# Designing a minibinder against a Chitinophaga DUF1801 protein

A tyrosine projects from a β-strand of the DUF1801 domain-containing protein from Chitinophaga, offering both an aromatic ring for packing and a hydroxyl for hydrogen bonding. It lies in the site addressed here by a 66-residue minibinder. Nothing has been tested at the bench, so every structure and every effect on binding is a model's prediction.

Target sequence: MPGNINTPQAYIAQLEPARQVPFLRIWHILQQYIPKGFQEQLSYGMPGFVVPHTLYPAGYHADPKLPLPFASLAAQKNYISLYYMGFMDETVLEWFAQQWEQMTGKQPDIGKCCLRFKKTTPVPDALLAQLAAKLTPEQWIGVYEKGLGR

Starting binder: GKSLVEIILEKYKPELNKFFKMFIGFMSEEDKIKEVMNMLSDYNFTDDQWDEVKKYVKEELKKYEQ

Predicted structure:
């Protein structure tokens, strides 16, 4: 990792000021509604929320020294990516896509674990708050282990 | 030398490798390709250049096979 970016706050501070505004809007919703038990930190170099090893000692299957990721927010060149691992649960993904379409009249720009926000994307703050609160650490661990075939 | 696509991919390689590591066992190959293409969207590549990007992503993902 670069030596100067060790926290979500440092990551955000490195963004151009105009890019900070739309990023912070989403980030603050996550901070407010992510359930207790998740830990705020950099995850793969992005501001994020993880399940600490104290709650899930096995860690992430891809690298057990790292805590299990849940959600991360990245400023890409032309959009913001929300990497929300809870979309591994197809029920959560279908619910979110249906709510987004009902609220906006359009499909979200969404993949299996990634939701993209461009300049013109209406951001449904209330829906994002519901998504952020959707899974507790215990519920996310269950979804994750089921996805691994455990 | 190297093609324009190769030069750009070498510049982003450390960041792309973090992304690939993060999503081992998650996201389909197609979704990972789409995300990389979105990361590079400002370069206005031709269809042939995008095919080169797709081939690169497919080759890199083999390094992380289950």

The tyrosine is target Y83. Binder F19 and F23, on helix 1, rest against it, while M22 lies on target Y44 and M46. F26, in the following loop, meets a largely nonpolar patch. From helix 2, binder E35 hydrogen-bonds to target Y83 and forms a salt bridge with R116, and binder D42 hydrogen-bonds to target N78.

All substitutions are in the binder. Each candidate is built from the running best, initially the starting design, and compared with it.

## The binder's loop and the target's strands

The first candidate changes F to L at position 26 and ranks about level with the start, which stays the running best. The phenylalanine touches target Y60, H61, M85, M88 and Y144. Leucine keeps Y60, H61 and M88 but lets go of the others. A smaller hydrophobic side chain apparently covers enough of this patch.

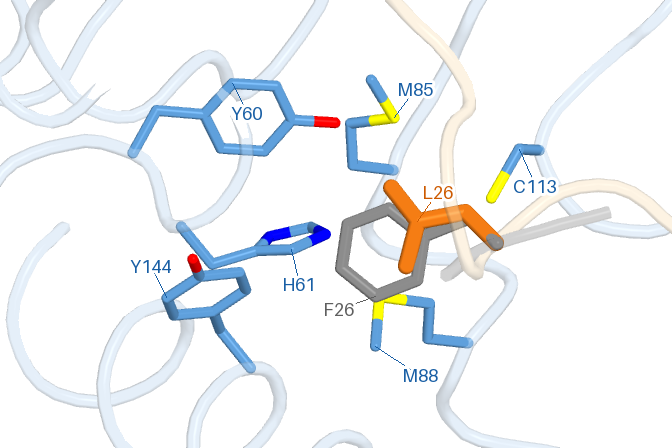
F to L at position 26 near target Y60, H61, M85, M88 and Y144, with the old side chain gray, the new one orange and target residues blue. The close-ups each come from a single predicted structure, whose polar contacts are dashed; the description keeps to bonds found in a majority of the models.

Combining F to L at position 19 with E to V at position 35 gives a candidate that underperforms in silico. It removes a ring that lies on target Y83 and the carboxylate that engages Y83 and R116. The model cannot place this binder reliably, and either substitution could be responsible.

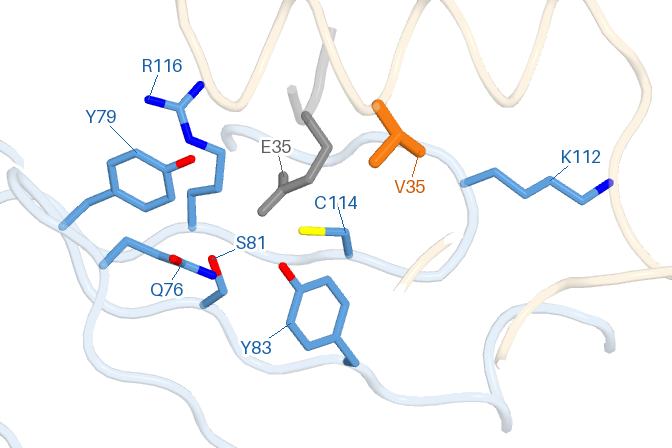
E to V at position 35, with target Y79, Y83, C114 and R116.

With E to A at position 35 alone, predicted affinity is far lower. Alanine's methyl group can neither accept a hydrogen bond from target Y83 nor pair with R116, and no dependable binding mode emerges. The glutamate's polar interactions probably help anchor helix 2.

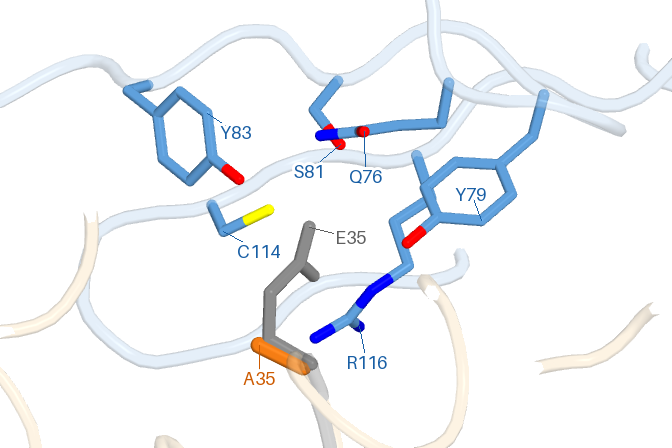
E to A at position 35, laid onto the earlier design's pose, with target Y83 and R116.

E to H at position 35 scores below the running best. Histidine can form hydrogen bonds, but it lacks the negative charge that complements target R116, and its placement is uncertain. Polarity alone seems an inadequate replacement for the acid.

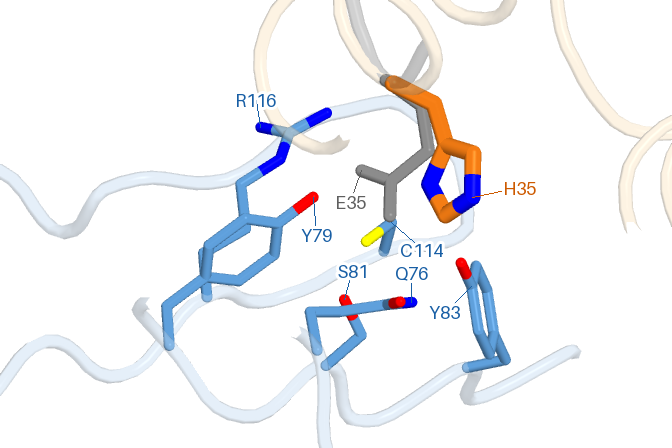
E to H at position 35, superimposed on the earlier pose, with target S81, Y83 and R116.

## The contact faces of the two helices

The candidate with M to F at position 22 is inferior by the score. Like methionine, the phenylalanine lies on target Y44 and M46 and keeps a backbone hydrogen bond to Y60. It also reaches P69, Y83 and M85, while binder M27 loses target C113. The wider contact brings no benefit, perhaps because a rigid ring fits this space awkwardly.

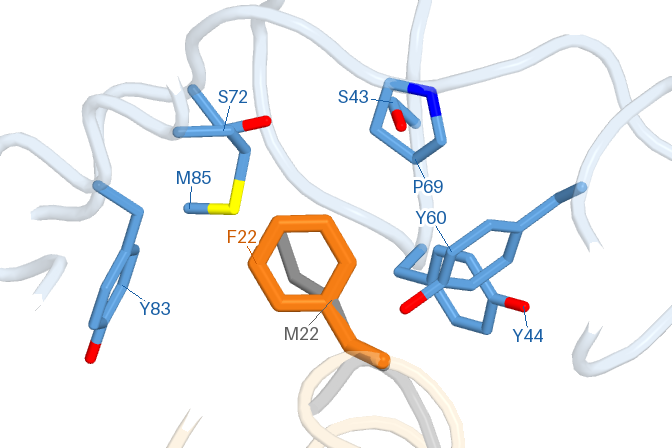
M to F at position 22, among target Y44, Y60, P69, Y83 and M85.

M to V at position 22, together with E to F at position 35, ranks far lower. Valine offers less reach toward target Y44 and M46, and phenylalanine supplies no charge for R116. The docking is too uncertain to read new contacts. Since changing position 35 alone can cost this much, the result says little about valine.

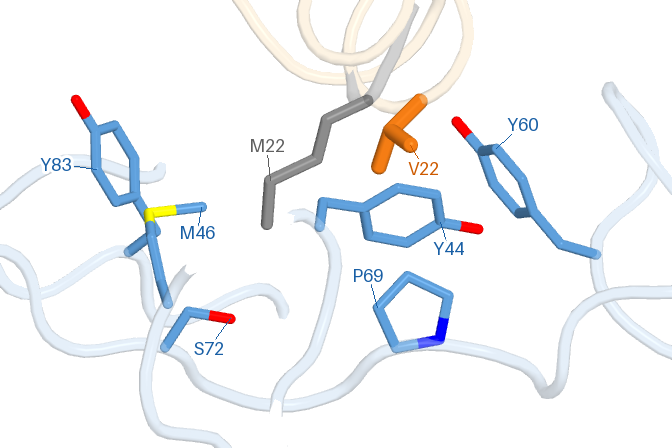
M to V at position 22, with target Y44, M46, Y60 and Y83.

E to R at position 35 underperforms by a wide margin in silico. A positive side chain replaces the salt-bridge partner of target R116. Repulsion between the arginines is plausible, although there is no trustworthy pose to confirm it.

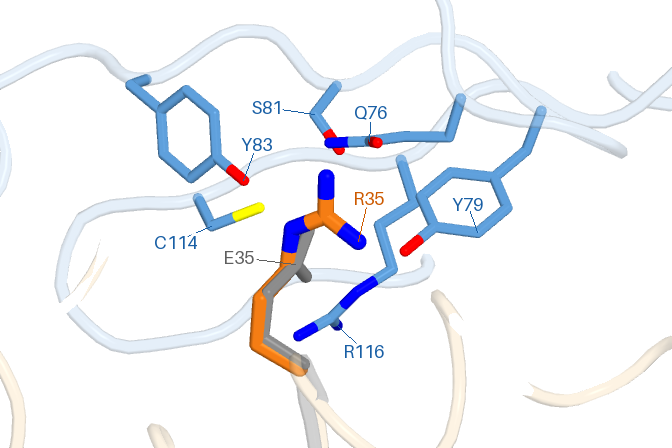
E to R at position 35, placed on the earlier design's pose, with target Y83 and R116.

Pairing F to V at position 26 with E to R at position 35 also scores far below the running best, again without a settled pose. Valine has less surface than phenylalanine to offer target Y60, M88 and their neighbors. However, the arginine causes a large drop by itself, so valine's effect cannot be separated.

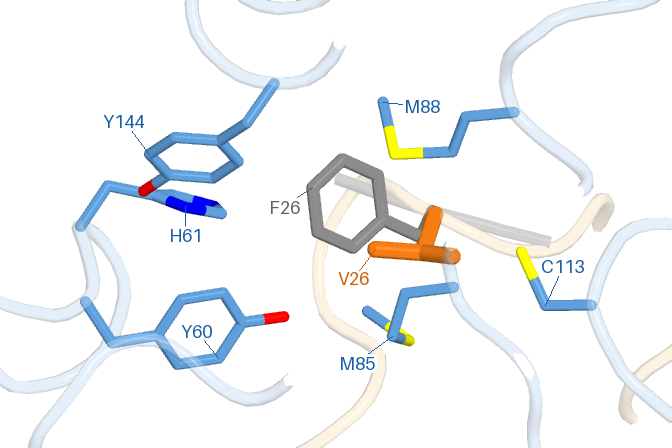
F to V at position 26, overlaid on the earlier pose, with target Y60, H61, M85, M88 and Y144.

For E to I at position 35, predicted affinity is lower. Isoleucine only grazes target Y83, and both the hydrogen bond and the salt bridge to R116 disappear. Hydrophobic bulk appears to be a poor exchange for a carboxylate here.

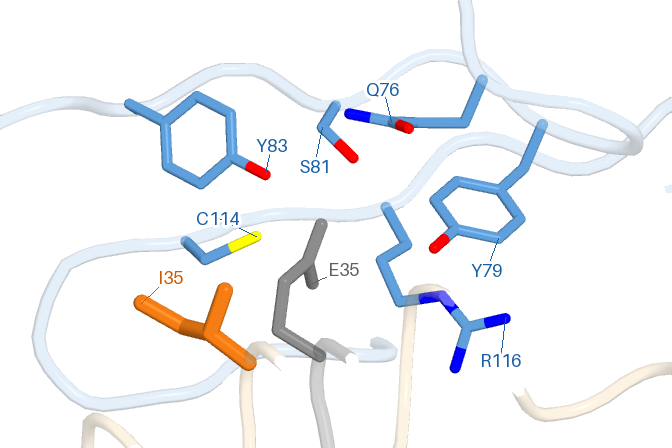
E to I at position 35, with target Y79, Y83, C114 and R116.

The next candidate carries F to Y at position 19 and D to K at position 42, and it ranks lower. One substitution adds a hydroxyl to the ring beside target Y83. The other replaces the hydrogen-bond partner of target N78 with a positive charge near K77. Either might be unfavorable, and the model finds no convincing arrangement that would distinguish them.

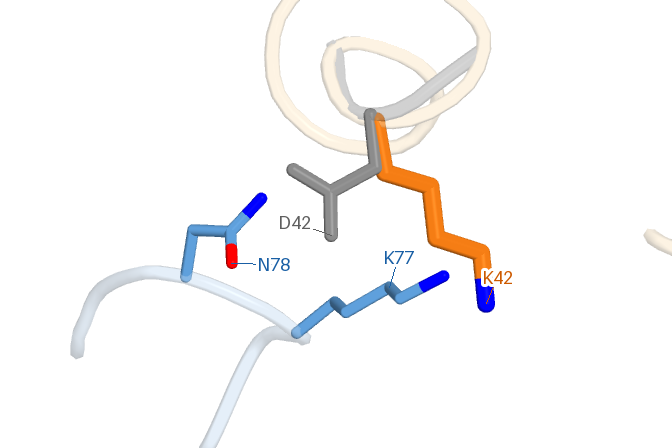
D to K at position 42, laid onto the earlier pose, with target K77 and N78.

F to Q at position 23 with E to D at position 35 scores about the same as the running best and is not adopted. Glutamine keeps target M85 but gives up Y83 and C113. The shorter acid leaves Y83 and R116, lying instead along target G111 to C114 and hydrogen-bonding to the backbone of K112, C113 and C114.

The surroundings shift too. Binder K34 meets target G111, binder N38 bonds to target D109, and the backbone bond of binder I24 moves from target H61 to Y60. These contacts may offset the losses, which suggests that an acid at position 35 has more than one way to find partners.

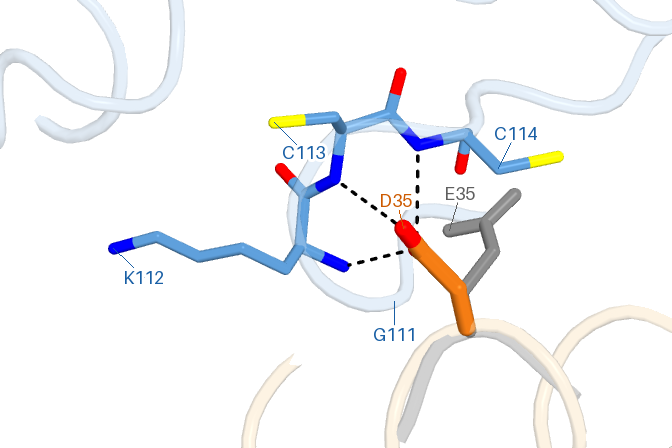
E to D at position 35, with the old binder laid onto the new pose, beside target G111, K112, C113 and C114.

## Helix 1 and the nonpolar surface

K to Q at position 18 plus M to K at position 22 is inferior by the score, and its binding mode is unresolved. Binder K18 only brushes target Y44, whereas M22 rests on Y44 and M46. Putting a charge on that nonpolar surface is the likelier problem, though the pair does not isolate it.

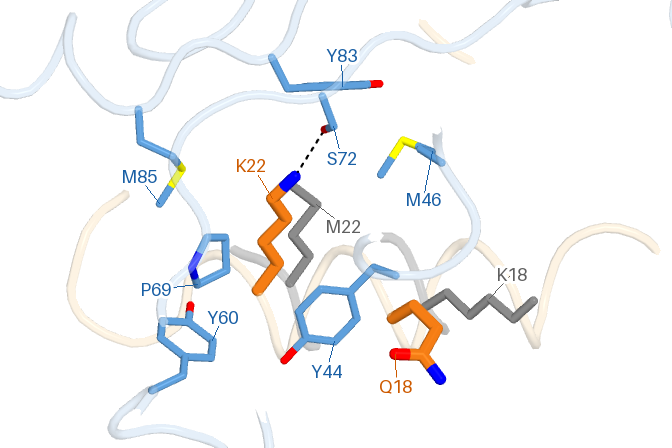
M to K at position 22 and K to Q at position 18, with target Y44, M46, Y60 and Y83.

K to L at position 18 and K to L at position 32 together underperform in silico. L18 makes fuller contact with target Y44 than lysine does, and position 32 has no persistent target contact in either form. Meanwhile, binder M22 loses target M46 and binder I24 loses target A62. Those losses may outweigh the gain, but which leucine causes them is unclear.

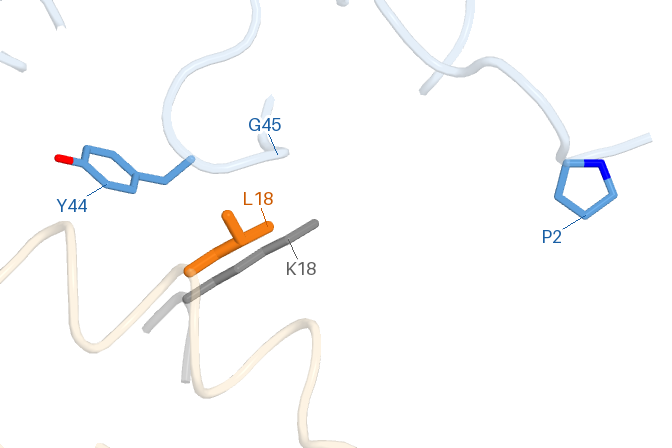
K to L at position 18, near target P2, Y44 and G45.

F to M at position 23 scores far above the start and becomes the running best. Methionine retains target Y83 and M85 while releasing C113. Around it, binder M22 gains target M85, binder F26 gains target P69, and the backbone of binder G25 bonds to target Y60. Binder I24 and F26 lose their links to target H61, and binder M27 leaves target C113.

The new residue itself touches less than the old one, so the benefit probably comes from fit. A flexible, unbranched side chain may let the end of helix 1 and the loop settle more comfortably while staying hydrophobic.

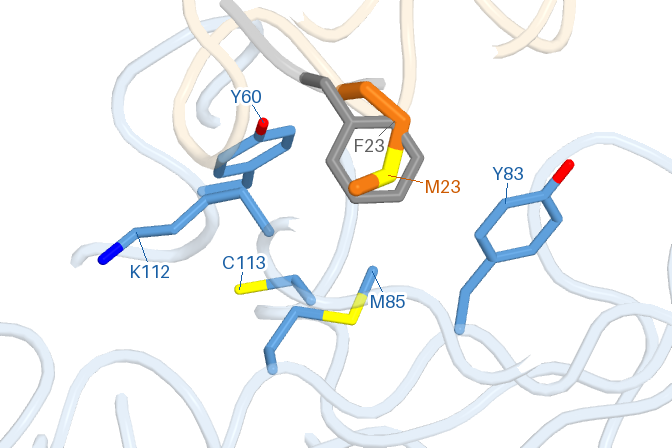
F to M at position 23, with target Y60, Y83, M85, K112 and C113.

On this background, M to L at position 22 with D to E at position 31 outperforms the running best in silico and replaces it. Leucine keeps the methionine's current contacts with target Y44, M46, Y83 and M85, along with the backbone bond to Y60, and adds P69. The longer E31 lies against target K112, which aspartate scarcely reaches.

Binder K18 also gains target G45, and binder M27 trades target Y83 for K112. Binder F26 loses a contact with target C113, and binder E35 loses a hydrogen bond to target Y79. Leucine may fill its space without the bulk of a ring, and glutamate suits a lysine neighbor, but neither can be credited separately.

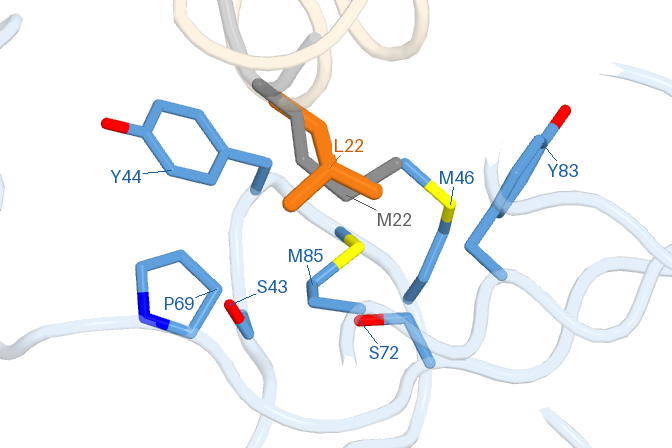
M to L at position 22, among target Y44, M46, P69, Y83 and M85.

## The rim of the site

N to E at position 38 with D to E at position 42 leaves predicted affinity essentially unchanged, so neither is kept. Where asparagine hardly touches target Y79 and R116, E38 rests on both and forms a salt bridge with K118, but it also approaches the negative D109. E42 preserves the hydrogen bond to target N78 and adds a salt bridge with K77. Ion pairs at a rim often yield little, because water already solvates the charges well.

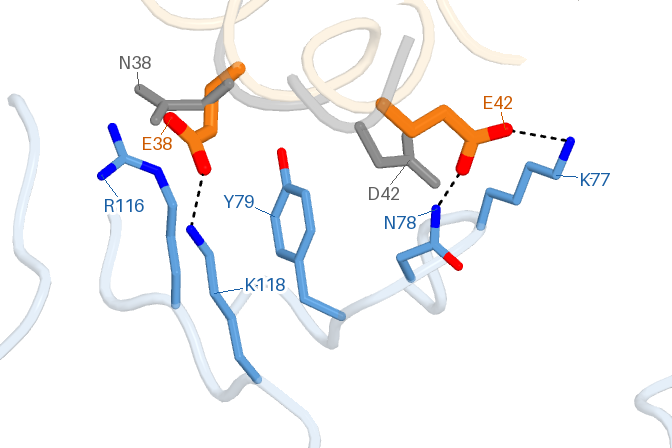
N to E at position 38 and D to E at position 42, with target K77, N78, Y79, R116 and K118.

N to Q at position 38 with Y to E at position 43 ranks lower. Glutamine makes closer contact with target Y79 and R116, and E43 forms a salt bridge with target K77, which the tyrosine only skims. These contacts do not explain the decline.

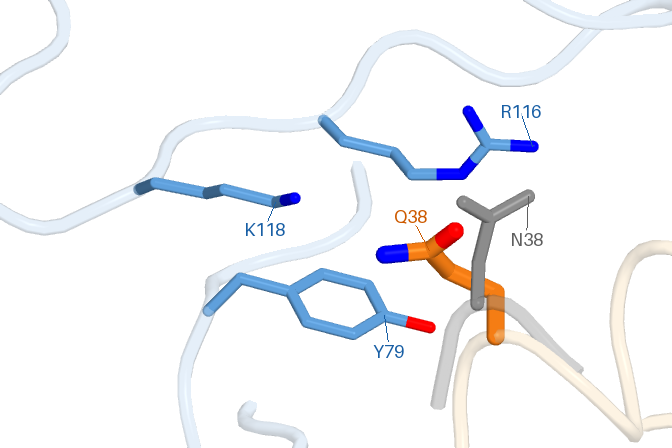
N to Q at position 38, with target Y79, R116 and K118.

K to S at position 18 is on a par with the running best by the score and is set aside. Lysine lies along target Y44 and G45, whereas serine makes only glancing contact with them and M46. Binder K21 also loses target Y44. Packing at this edge seems to contribute little.

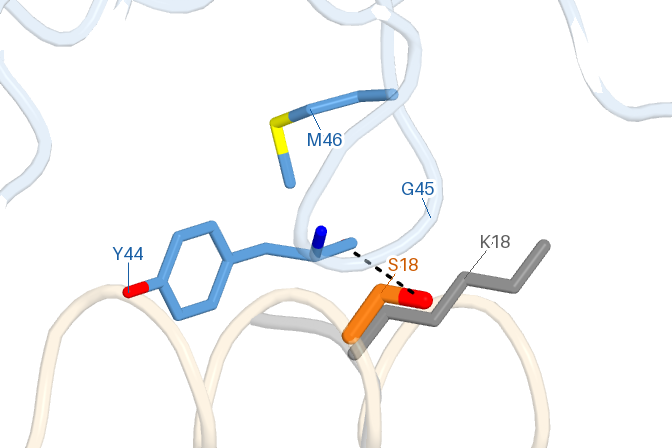
K to S at position 18, near target Y44, G45 and M46.

N to E at position 38, taken alone, ranks about level and is not carried forward. Glutamate again lies on target Y79 and R116 and pairs with K118 while sitting close to D109. Attraction and repulsion may roughly cancel. The similar result with E42 present suggests that its added salt bridge is also worth little.

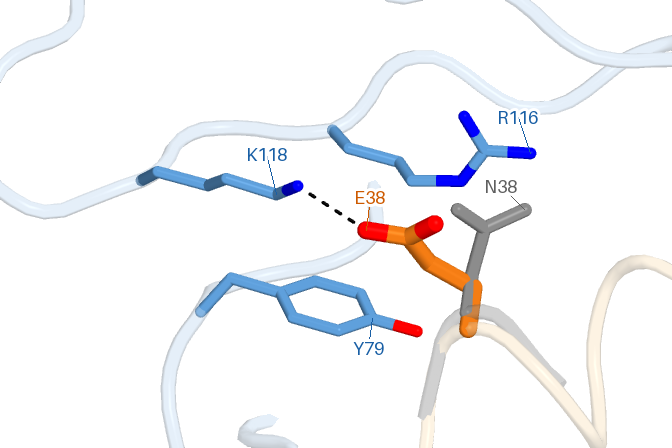
N to E at position 38, beside target Y79, R116 and K118.

## The assembled interface

The best design overall carries F to M at position 23, M to L at position 22 and D to E at position 31. Its predicted affinity is far higher than that of the start, and its interface is modelled with confidence.

Final binder: GKSLVEIILEKYKPELNKFFKLMIGFMSEEEKIKEVMNMLSDYNFTDDQWDEVKKYVKEELKKYEQ

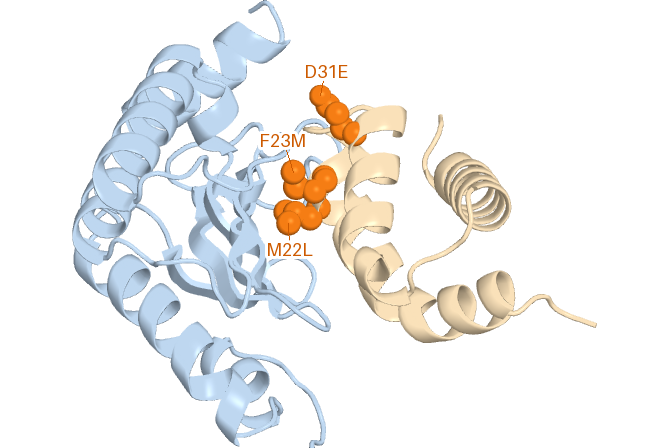
The whole final complex, with the target pale blue, the binder pale orange and the side chains that differ from the start as orange spheres.

The predictions favor a well-fitted hydrophobic center. Methionine at binder position 23, against target Y83 and M85, is the clearest single gain. Leucine at position 22 spans target Y44, M46, P69, Y83 and M85, and is favored in combination with glutamate at position 31 beside target K112. Binder F26 covers target Y60, P69, M85, M88, W140 and Y144, although leucine serves about as well in the starting design. Binder F19 remains on target Y83, but its importance is not tested alone.

Beside this center, the predictions favor an acid at binder position 35. In the final design, the glutamate lies on target C114 and forms a salt bridge with R116. Aspartate holds level in a rearranged interface that also has glutamine at position 23, while every candidate without an acid at position 35 ranks lower.

The choices to avoid are therefore a neutral or positive side chain at position 35, phenylalanine at position 22 or 23 and, less certainly, lysine at position 22. At the rim, binder D42 keeps its hydrogen bond to target N78, and extra salt bridges from positions 38, 42 and 43 bring no predicted advantage in the candidates tried.